Acyl carrier protein from the Burkholderia cepacia complex poses a problem of mixed chemistry. At this site, exposed hydrophobic side chains lie among mostly acidic neighbors, so a partner has to cover the former without stranding the latter away from water or a countercharge.

Target sequence: MQPVTDHEPADQTRTALEGQIITALAGILDCDAETLSPIGRFDELGLDSLTSFRFAARLEEQLGTAIDVEWLYDYPTPGDLAAFLCTQC

Starting minibinder, 88 residues: SIEEDLELQRRFVERIFRGRDRRRIRRGLRRFFDFLYLLAELARREGSSALEIVRRYVEELREYMYRELGEEIMDEFEEDFERILRAL

Computed backbone of the complex, before any changes:
Amino acid sequence: MQPVTDHEPADQTRTALEGQIITALAGILDCDAETLSPIGRFDELGLDSLTSFRFAARLEEQLGTAIDVEWLYDYPTPGDLAAFLCTQC
Amino acid sequence: SIEEDLELQRRFVERIFRGRDRRRIRRGLRRFFDFLYLLAELARREGSSALEIVRRYVEELREYMYRELGEEIMDEFEEDFERILRAL
């Protein structure tokens, strides 16, 4: 990801990341992305310790940046994680 | 597959230890052991070949973690290693 030279509106970037997170999550959970809420907790949506590693790896592929599995605990919803990832730009 | 999941684990293990504070490392290790317990369950369904692969990985990881984290932290997780090895 190119470093942010000017901040685009943070909510537009966050919304895009949120969608990418939900897409990755849907792939791991083998469900329709439309059934996943950005405010739903990963563990309530069905992630366990095994699939959390698979999800993090998938997200790394999609975003092209390193993902720490511990972030899934610190930022436990797609919305929370997207907001955090925006700060890492 | 078991091998693919172990490769993922190997990658994230290396990342957890690099340049991180001790509290985050300990928390990451708890997730790591949770992962291994679930993987052992899958390996049991596949058979003794898969269990042997996971056992070998766990033993290699134990040695690697001793080198990277030292005895103090590893003593905290010795019971977890023993529990997982008994399950395999």
């Amino acid at each position: 990801m190119q470093p942010v030279t000017d901040h685009e509106p943070a909510d537009q970037t966050r919304t895009a990341l949120e969608g990418q997170i939900i897409t990755a999550l849907a792939g791991i959970l083998d469900c329709d992305a439309e059934t996943l809420s950005p405010i739903g907790r990963f563990d309530e949506l069905g992630l366990d310790s095994l699939t959390s590693f698979r999800f993090a790896a998938r997200l790394e592929e999609q975003l092209g940046t390193a993902i720490d599995v511990e972030w899934l605990y610190d930022y436990p919803t797609p919305g929370d994680l997207a907001a955090f990832l925006c700060t890492q730009c | 597959s078991i091998e693919e999941d172990l490769e993922l684990q190997r990658r994230f293990v290396e990342r957890i230890f690099r340049g991180r504070d001790r509290r985050r490392i300990r928390r990451g290790l708890r997730r790591f052991f949770d992962f291994l317990y679930l993987l052992a369950e899958l390996a049991r369904r596949e058979g003794s070949s898969a269990l042997e692969i996971v056992r070998r990985y766990v033993e290699e990881l134990r040695e690697y973690m001793y080198r990277e984290l030292g005895e103090e932290i590893m003593d905290e997780f010795e019971e977890d290693f023993e529990r997982i090895l008994r399950a395999l």

The binder's first two helices face a patch around target Leu50, Phe53 and Val69, bordered by Glu60, Asp68, Glu70, Asp74 and the basic Arg54. Every structure and binding change here is a computed prediction, unconfirmed by measurement. Each design is compared with the baseline, the best design so far, beginning with the starting sequence.

## Design 1: F12M and R27V

With F12M and R27V, the predicted hold on the target is far looser. In the baseline, binder Phe12 in helix 1 lies against target Phe53, Ala56, Ala57, Glu60 and Val69, while binder Arg27 in helix 2 forms salt bridges with target Glu70 and Asp74. The variant has no reliable pose, and losing either the ring or the charge could be responsible.

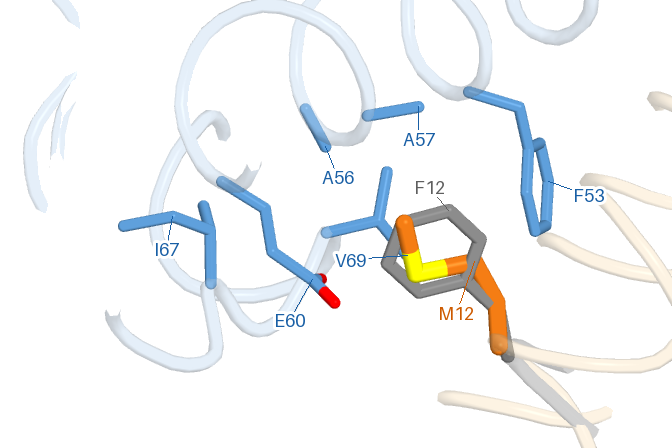
F12M near target Phe53, Ala56 and Val69, with the old side chain gray, the new one orange and target residues blue. These views use one predicted model apiece and draw its polar contacts as dashes; some don't hold up in repeat predictions, and the text doesn't count them.

## Design 2: F12Y and G28A

F12Y with G28A weakens predicted binding. Binder Tyr12 keeps target Phe53 and Val69 but loses Ala56, Ala57 and Glu60, and binder Arg11 loses its salt bridge to Glu60. Binder position 28, in helix 2, only grazes target Glu70 either way. The added hydroxyl may fit poorly, although the replacements are not separated here.

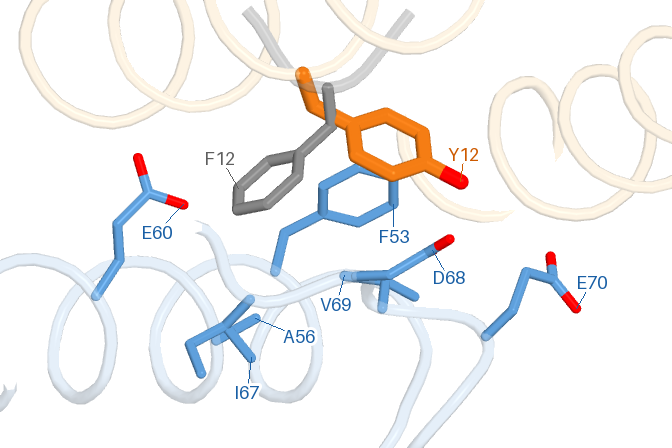
F12Y beside target Phe53, Ala56, Glu60 and Val69.

## Design 3: R11Y

For R11Y, the computed call is worse. Binder Arg11, in helix 1, pairs with target Glu60, and with tyrosine there no dependable pose emerges. A neutral ring cannot balance a carboxylate, which suggests that the charge matters.

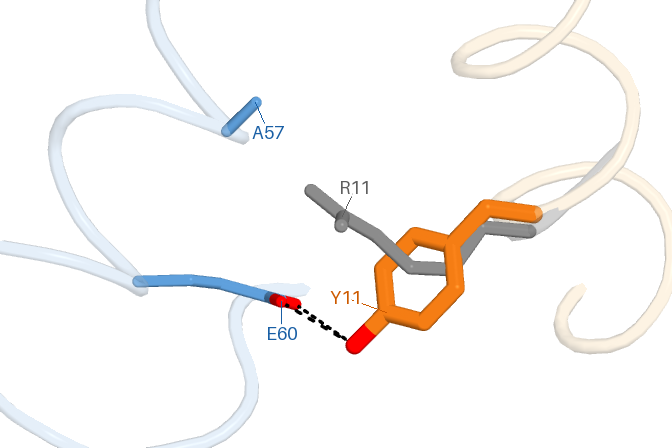
R11Y near target Ala57 and Glu60.

## Design 4: D34Y

Under D34Y, predicted affinity falls sharply. Binder Asp34, in helix 2, only brushes target Ser49, yet the variant cannot be placed with confidence. So faint a contact does not explain the loss, though a bulky ring may crowd this edge.

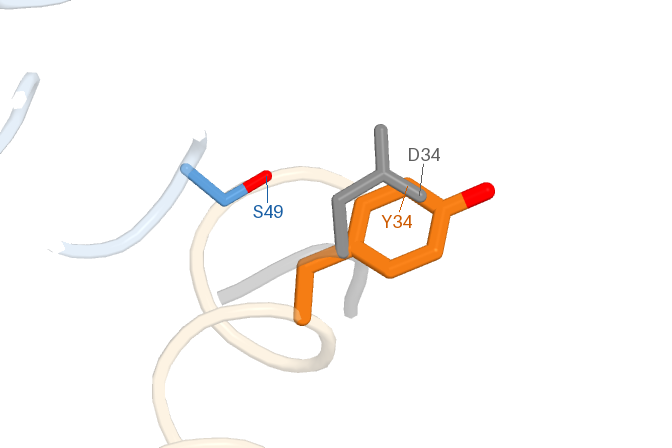
D34Y beside target Ser49.

## Design 5: L38I

L38I leaves the modelled hold about as it was. Either side chain at this binder helix 2 position rests on target Asp48, Ser49 and Leu50, so the spot seems to accept both hydrophobic shapes. The baseline keeps leucine.

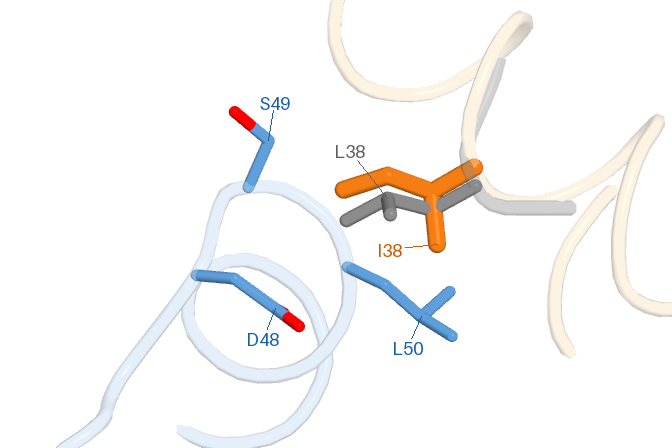
L38I against target Asp48, Ser49 and Leu50.

## Design 6: D34L and L39I

D34L with L39I is predicted to be strongly affinity-reducing. In helix 2, binder Asp34 and Leu39 only skim target Ser49 and Leu50, respectively, and the variant has no trustworthy pose. Both replacements of Asp34 so far have fared badly, hinting at a role beyond its contacts, but L39I may also contribute.

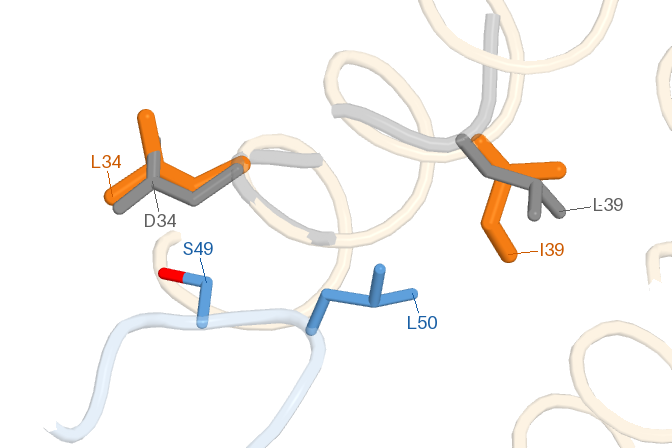
D34L and L39I near target Ser49 and Leu50, with the variant laid onto the earlier design's pose.

## Design 7: G28A

With G28A alone, the predicted hold is tighter, and this becomes the baseline. Binder Ala28 grazes target Glu70 just as glycine does, so contacts offer no explanation. Alanine favors helices and may steady helix 2. The result also points to F12Y as the liability in design 2.

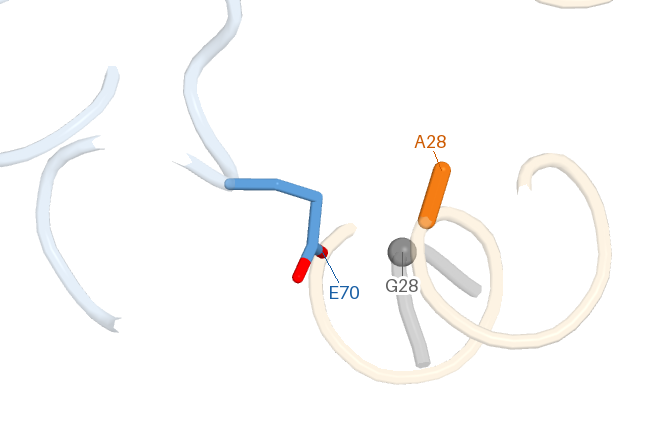
G28A beside target Glu70.

## Design 8: L8I, R31L and Y64L

Together, L8I, R31L and Y64L strengthen predicted binding, and all are carried forward. Binder Ile8, in helix 1, adds target Phe53 to its contacts with Arg54 and Ala57. In helix 2, binder Leu31 gives up arginine's salt bridge to target Glu70, still packs against Glu70 and Tyr73, and reaches Phe53 and Val69. Binder Arg24 takes over from Arg27 in pairing with target Glu70. Binder position 64, in helix 3, stays off the interface. Better coverage of the hydrophobic patch is a plausible cause, but no replacement can be credited alone.

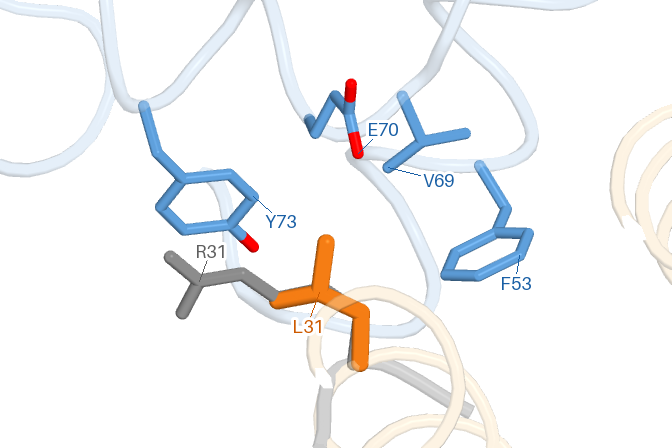
R31L among target Phe53, Val69, Glu70 and Tyr73.

## Design 9: Q9E, L31Q and F35S

For Q9E, L31Q and F35S, the computed call is much worse, with no convincing pose. In the baseline, binder Gln9 in helix 1 skims target Phe53, while binder Leu31 and Phe35 in helix 2 both pack against it, Phe35 also covering target Leu50. Every replacement makes the surface facing that ring more polar, which probably suits it poorly.

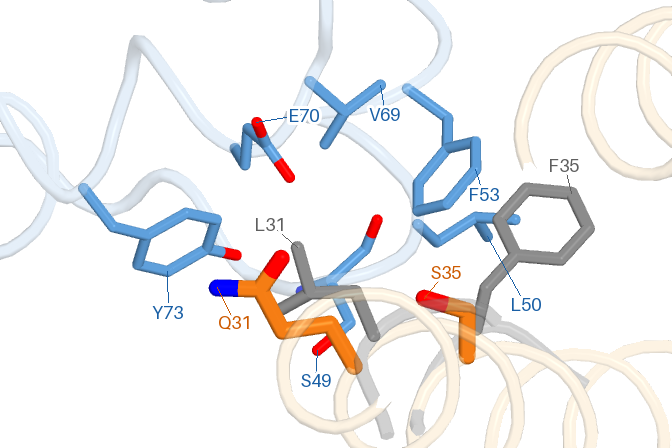
L31Q and F35S near target Leu50, Phe53 and Tyr73, with the variant laid onto the earlier design's pose.

## Design 10: D5Q, R15I and R24Y

Under D5Q, R15I and R24Y, predicted affinity drops steeply. In helix 1, binder Asp5 pairs with target Arg54, and binder Arg15 bridges target Glu60 and Asp68 while hydrogen bonding to the Ile67 backbone. Binder Arg24, in helix 2, pairs with target Asp68 and Glu70. Neutral replacements cannot form these salt bridges, which may be why no reliable pose remains.

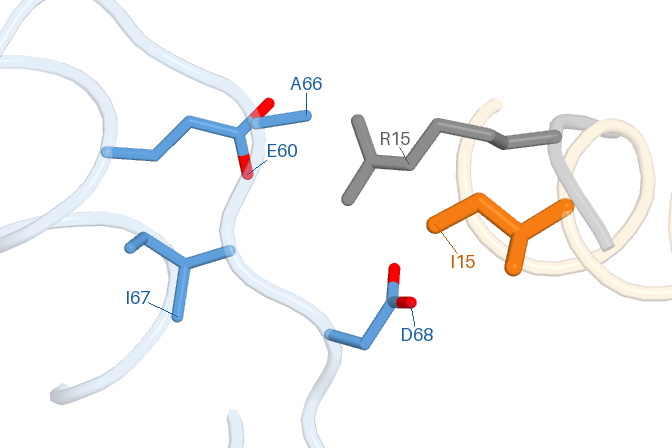
R15I near target Glu60, Ile67 and Asp68, with the variant laid onto the earlier design's pose.

## Design 11: L42I, L61S and E79G

L42I, L61S and E79G leave the modelled hold far looser. Binder position 42, in helix 2, still brushes target Leu50 and Arg54, and binder positions 61 and 79, in helices 3 and 4, make no lasting contact. Yet binder Arg15, Leu31 and Phe32 lose their packing on target Ala66, Val69 and Phe53, respectively. Serine and glycine may destabilize the supporting helices.

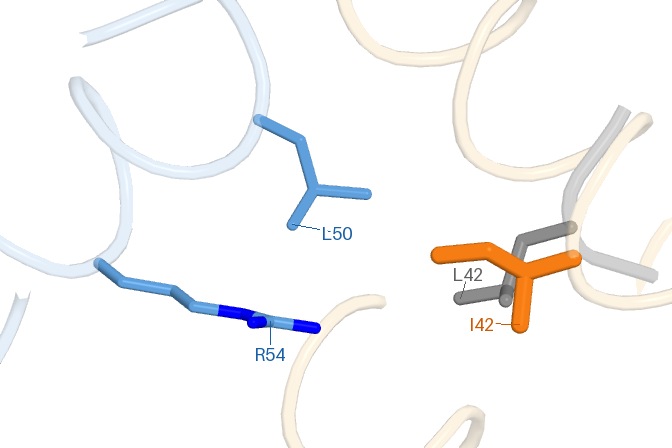
L42I near target Leu50 and Arg54.

## Design 12: R15Y, L31I and D34G

R15Y, L31I and D34G are predicted to be severely affinity-reducing, and the pose becomes uncertain. Binder Arg15 loses the charge that pairs with target Glu60 and Asp68, Leu31 changes shape against target Phe53, and Asp34, near target Ser49, becomes a poor helix former. Any of these could account for the loss.

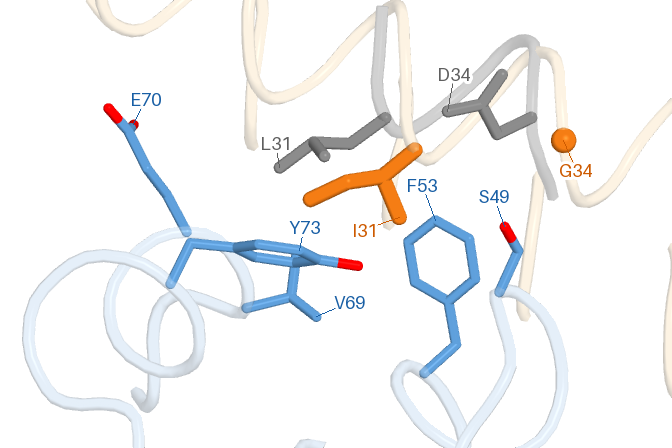
L31I and D34G near target Ser49, Phe53, Val69 and Tyr73.

## Design 13: L31S

With L31S, the predicted hold is much looser. Binder Leu31 packs on target Phe53, Val69, Glu70 and Tyr73, whereas serine holds none of them, and binder Arg24 loses its salt bridge to Glu70. This lone replacement suggests that the position needs reach and nonpolar surface, which even the original arginine supplies through its long stem.

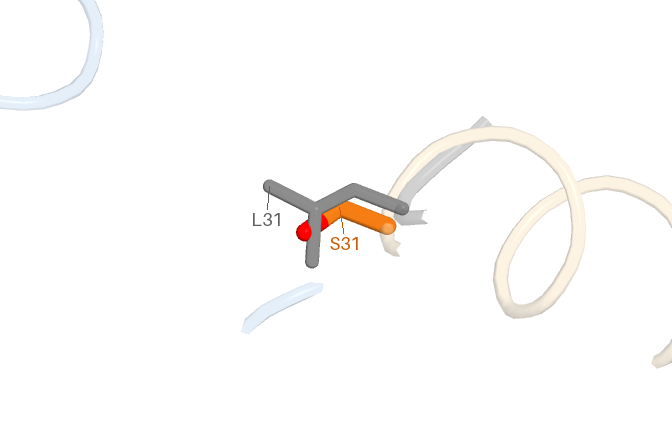
L31S, with the old binder laid onto the new pose and no target residue close enough to be drawn.

## Design 14: D5Y and R24K

D5Y with R24K greatly weakens predicted binding. Binder Tyr5 keeps aspartate's packing on target Leu50 but merely leans on Arg54, without a salt bridge. Binder Lys24 stays positive yet fails to hold target Asp68 and Glu70, perhaps because it lacks arginine's broad guanidinium group. The two losses cannot be weighed separately.

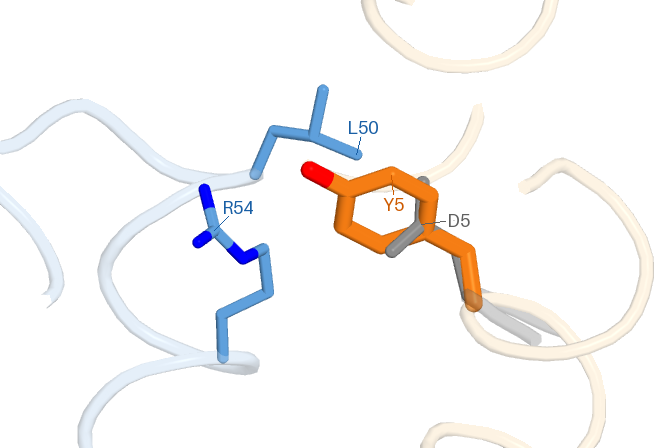
D5Y beside target Leu50 and Arg54.

## Design 15: F12P, R24F and L42I

For F12P, R24F and L42I, the computed call is far worse, and no credible pose is found. Proline removes the binder ring lying on target Phe53 and Ala56, and probably distorts helix 1. Binder Phe24 has no charge to offer target Asp68 and Glu70. Binder Leu42 has only glancing contacts to lose, so it seems the least likely cause.

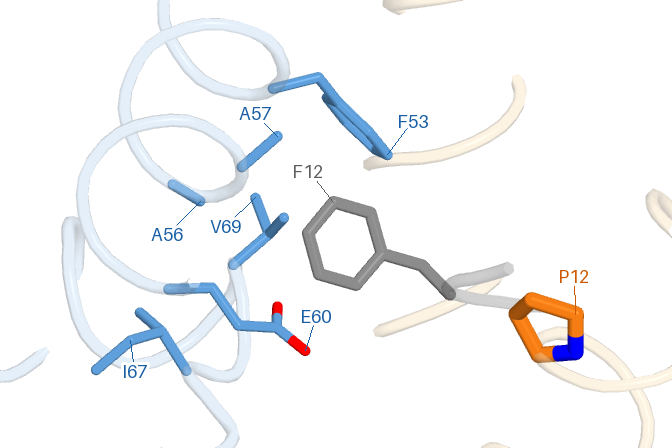
F12P near target Phe53 and Ala56, with the variant laid onto the earlier design's pose.

## Design 16: I16V and F81T

Under I16V and F81T, predicted affinity rises, and both join the baseline. Binder Val16, in helix 1, now grazes target Glu70, where isoleucine has no steady contact. Binder position 81, in helix 4, stays away from the target, and binder Leu31 loses target Val69. These contacts do not explain the gain, which might come from repacking within the binder.

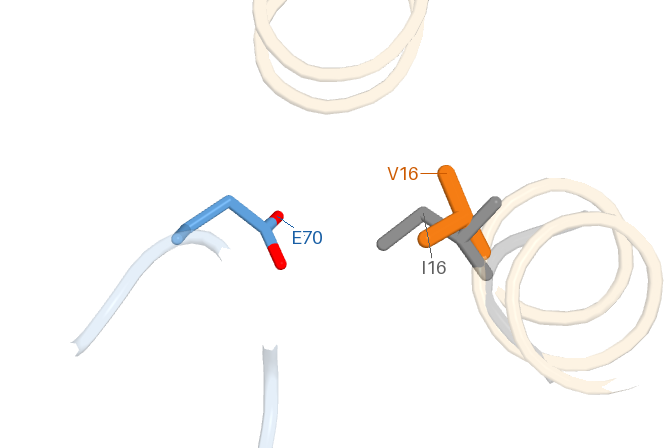
I16V near target Glu70.

## Design 17: R27N, A28V and L38I

R27N, A28V and L38I leave the modelled hold looser. Binder Asn27 only brushes target Glu70, forfeiting arginine's salt bridge to Asp74. Binder Val28 packs more closely on Glu70, and Ile38 keeps leucine's contacts. Elsewhere, packing shifts both ways and binder Arg15 lets go of target Asp68. Since L38I made little difference earlier, the lost charge or valine's poorer helix propensity is the likelier cause.

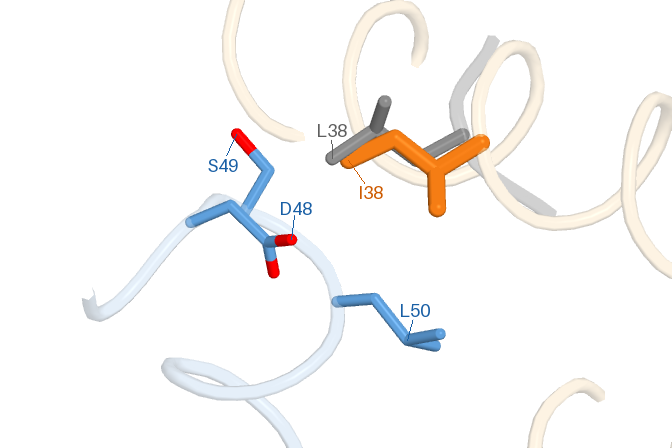
L38I beside target Asp48, Ser49 and Leu50.

## Design 18: F12L and G19R

F12L with G19R is predicted to be affinity-reducing. Binder Leu12 keeps target Phe53 but loses Ala56. At the end of helix 1, binder Arg19 forms salt bridges with target Asp68 and Glu70, where glycine has no steady contact, and binder Leu31 regains target Val69. These gains apparently fail to offset the smaller side chain at position 12 or the loss of glycine's flexibility.

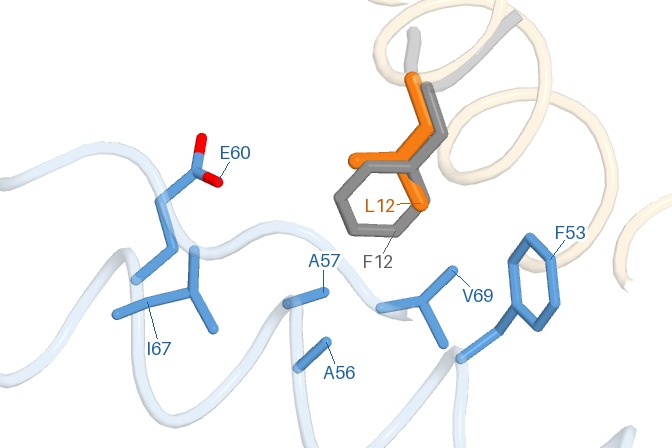
F12L near target Phe53, Ala56 and Val69.

## What this target wants

The best design overall is design 16, carrying L8I, I16V, G28A, R31L, Y64L and F81T. Its interface is modelled with confidence, and it is predicted to bind far better than the start.

Final sequence: SIEEDLEIQRRFVERVFRGRDRRRIRRALRLFFDFLYLLAELARREGSSALEIVRRYVEELRELMYRELGEEIMDEFEEDTERILRAL

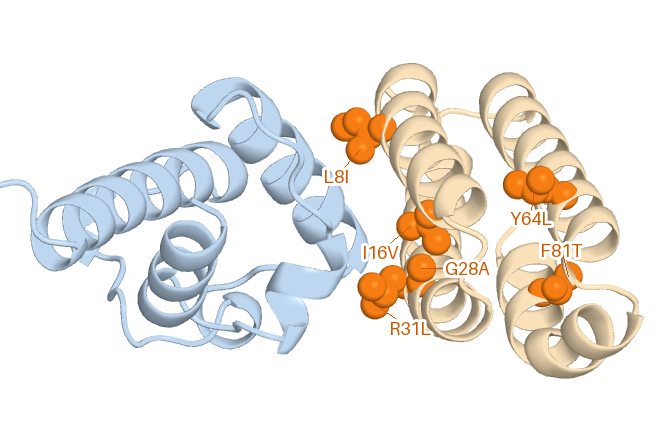
The final complex, with the target pale blue, the binder pale orange and side chains that differ from the start as orange spheres.

The predictions favor a hydrophobic center, with binder Ile8, Phe12, Leu31, Phe32 and Phe35 gathered on target Phe53, and binder Phe35, Leu38 and Leu39 covering target Leu50. Leucine or isoleucine serves at binder position 38, and alanine is preferred to glycine at 28. Every design replacing Phe12 does worse, although each carries other replacements too.

Around that center, they favor complementary charges: binder Asp5 for target Arg54, and binder arginines at 11 for target Glu60, at 15 for Glu60 and Asp68, at 24 for Asp68 and Glu70, and at 27 for Asp74. Only Arg11 is tested alone.

They argue against a small polar residue at binder position 31, a bulky ring in place of Asp34, and removing the surrounding charges. More tentatively, they discourage new proline or glycine within the helices, including those that never touch the target.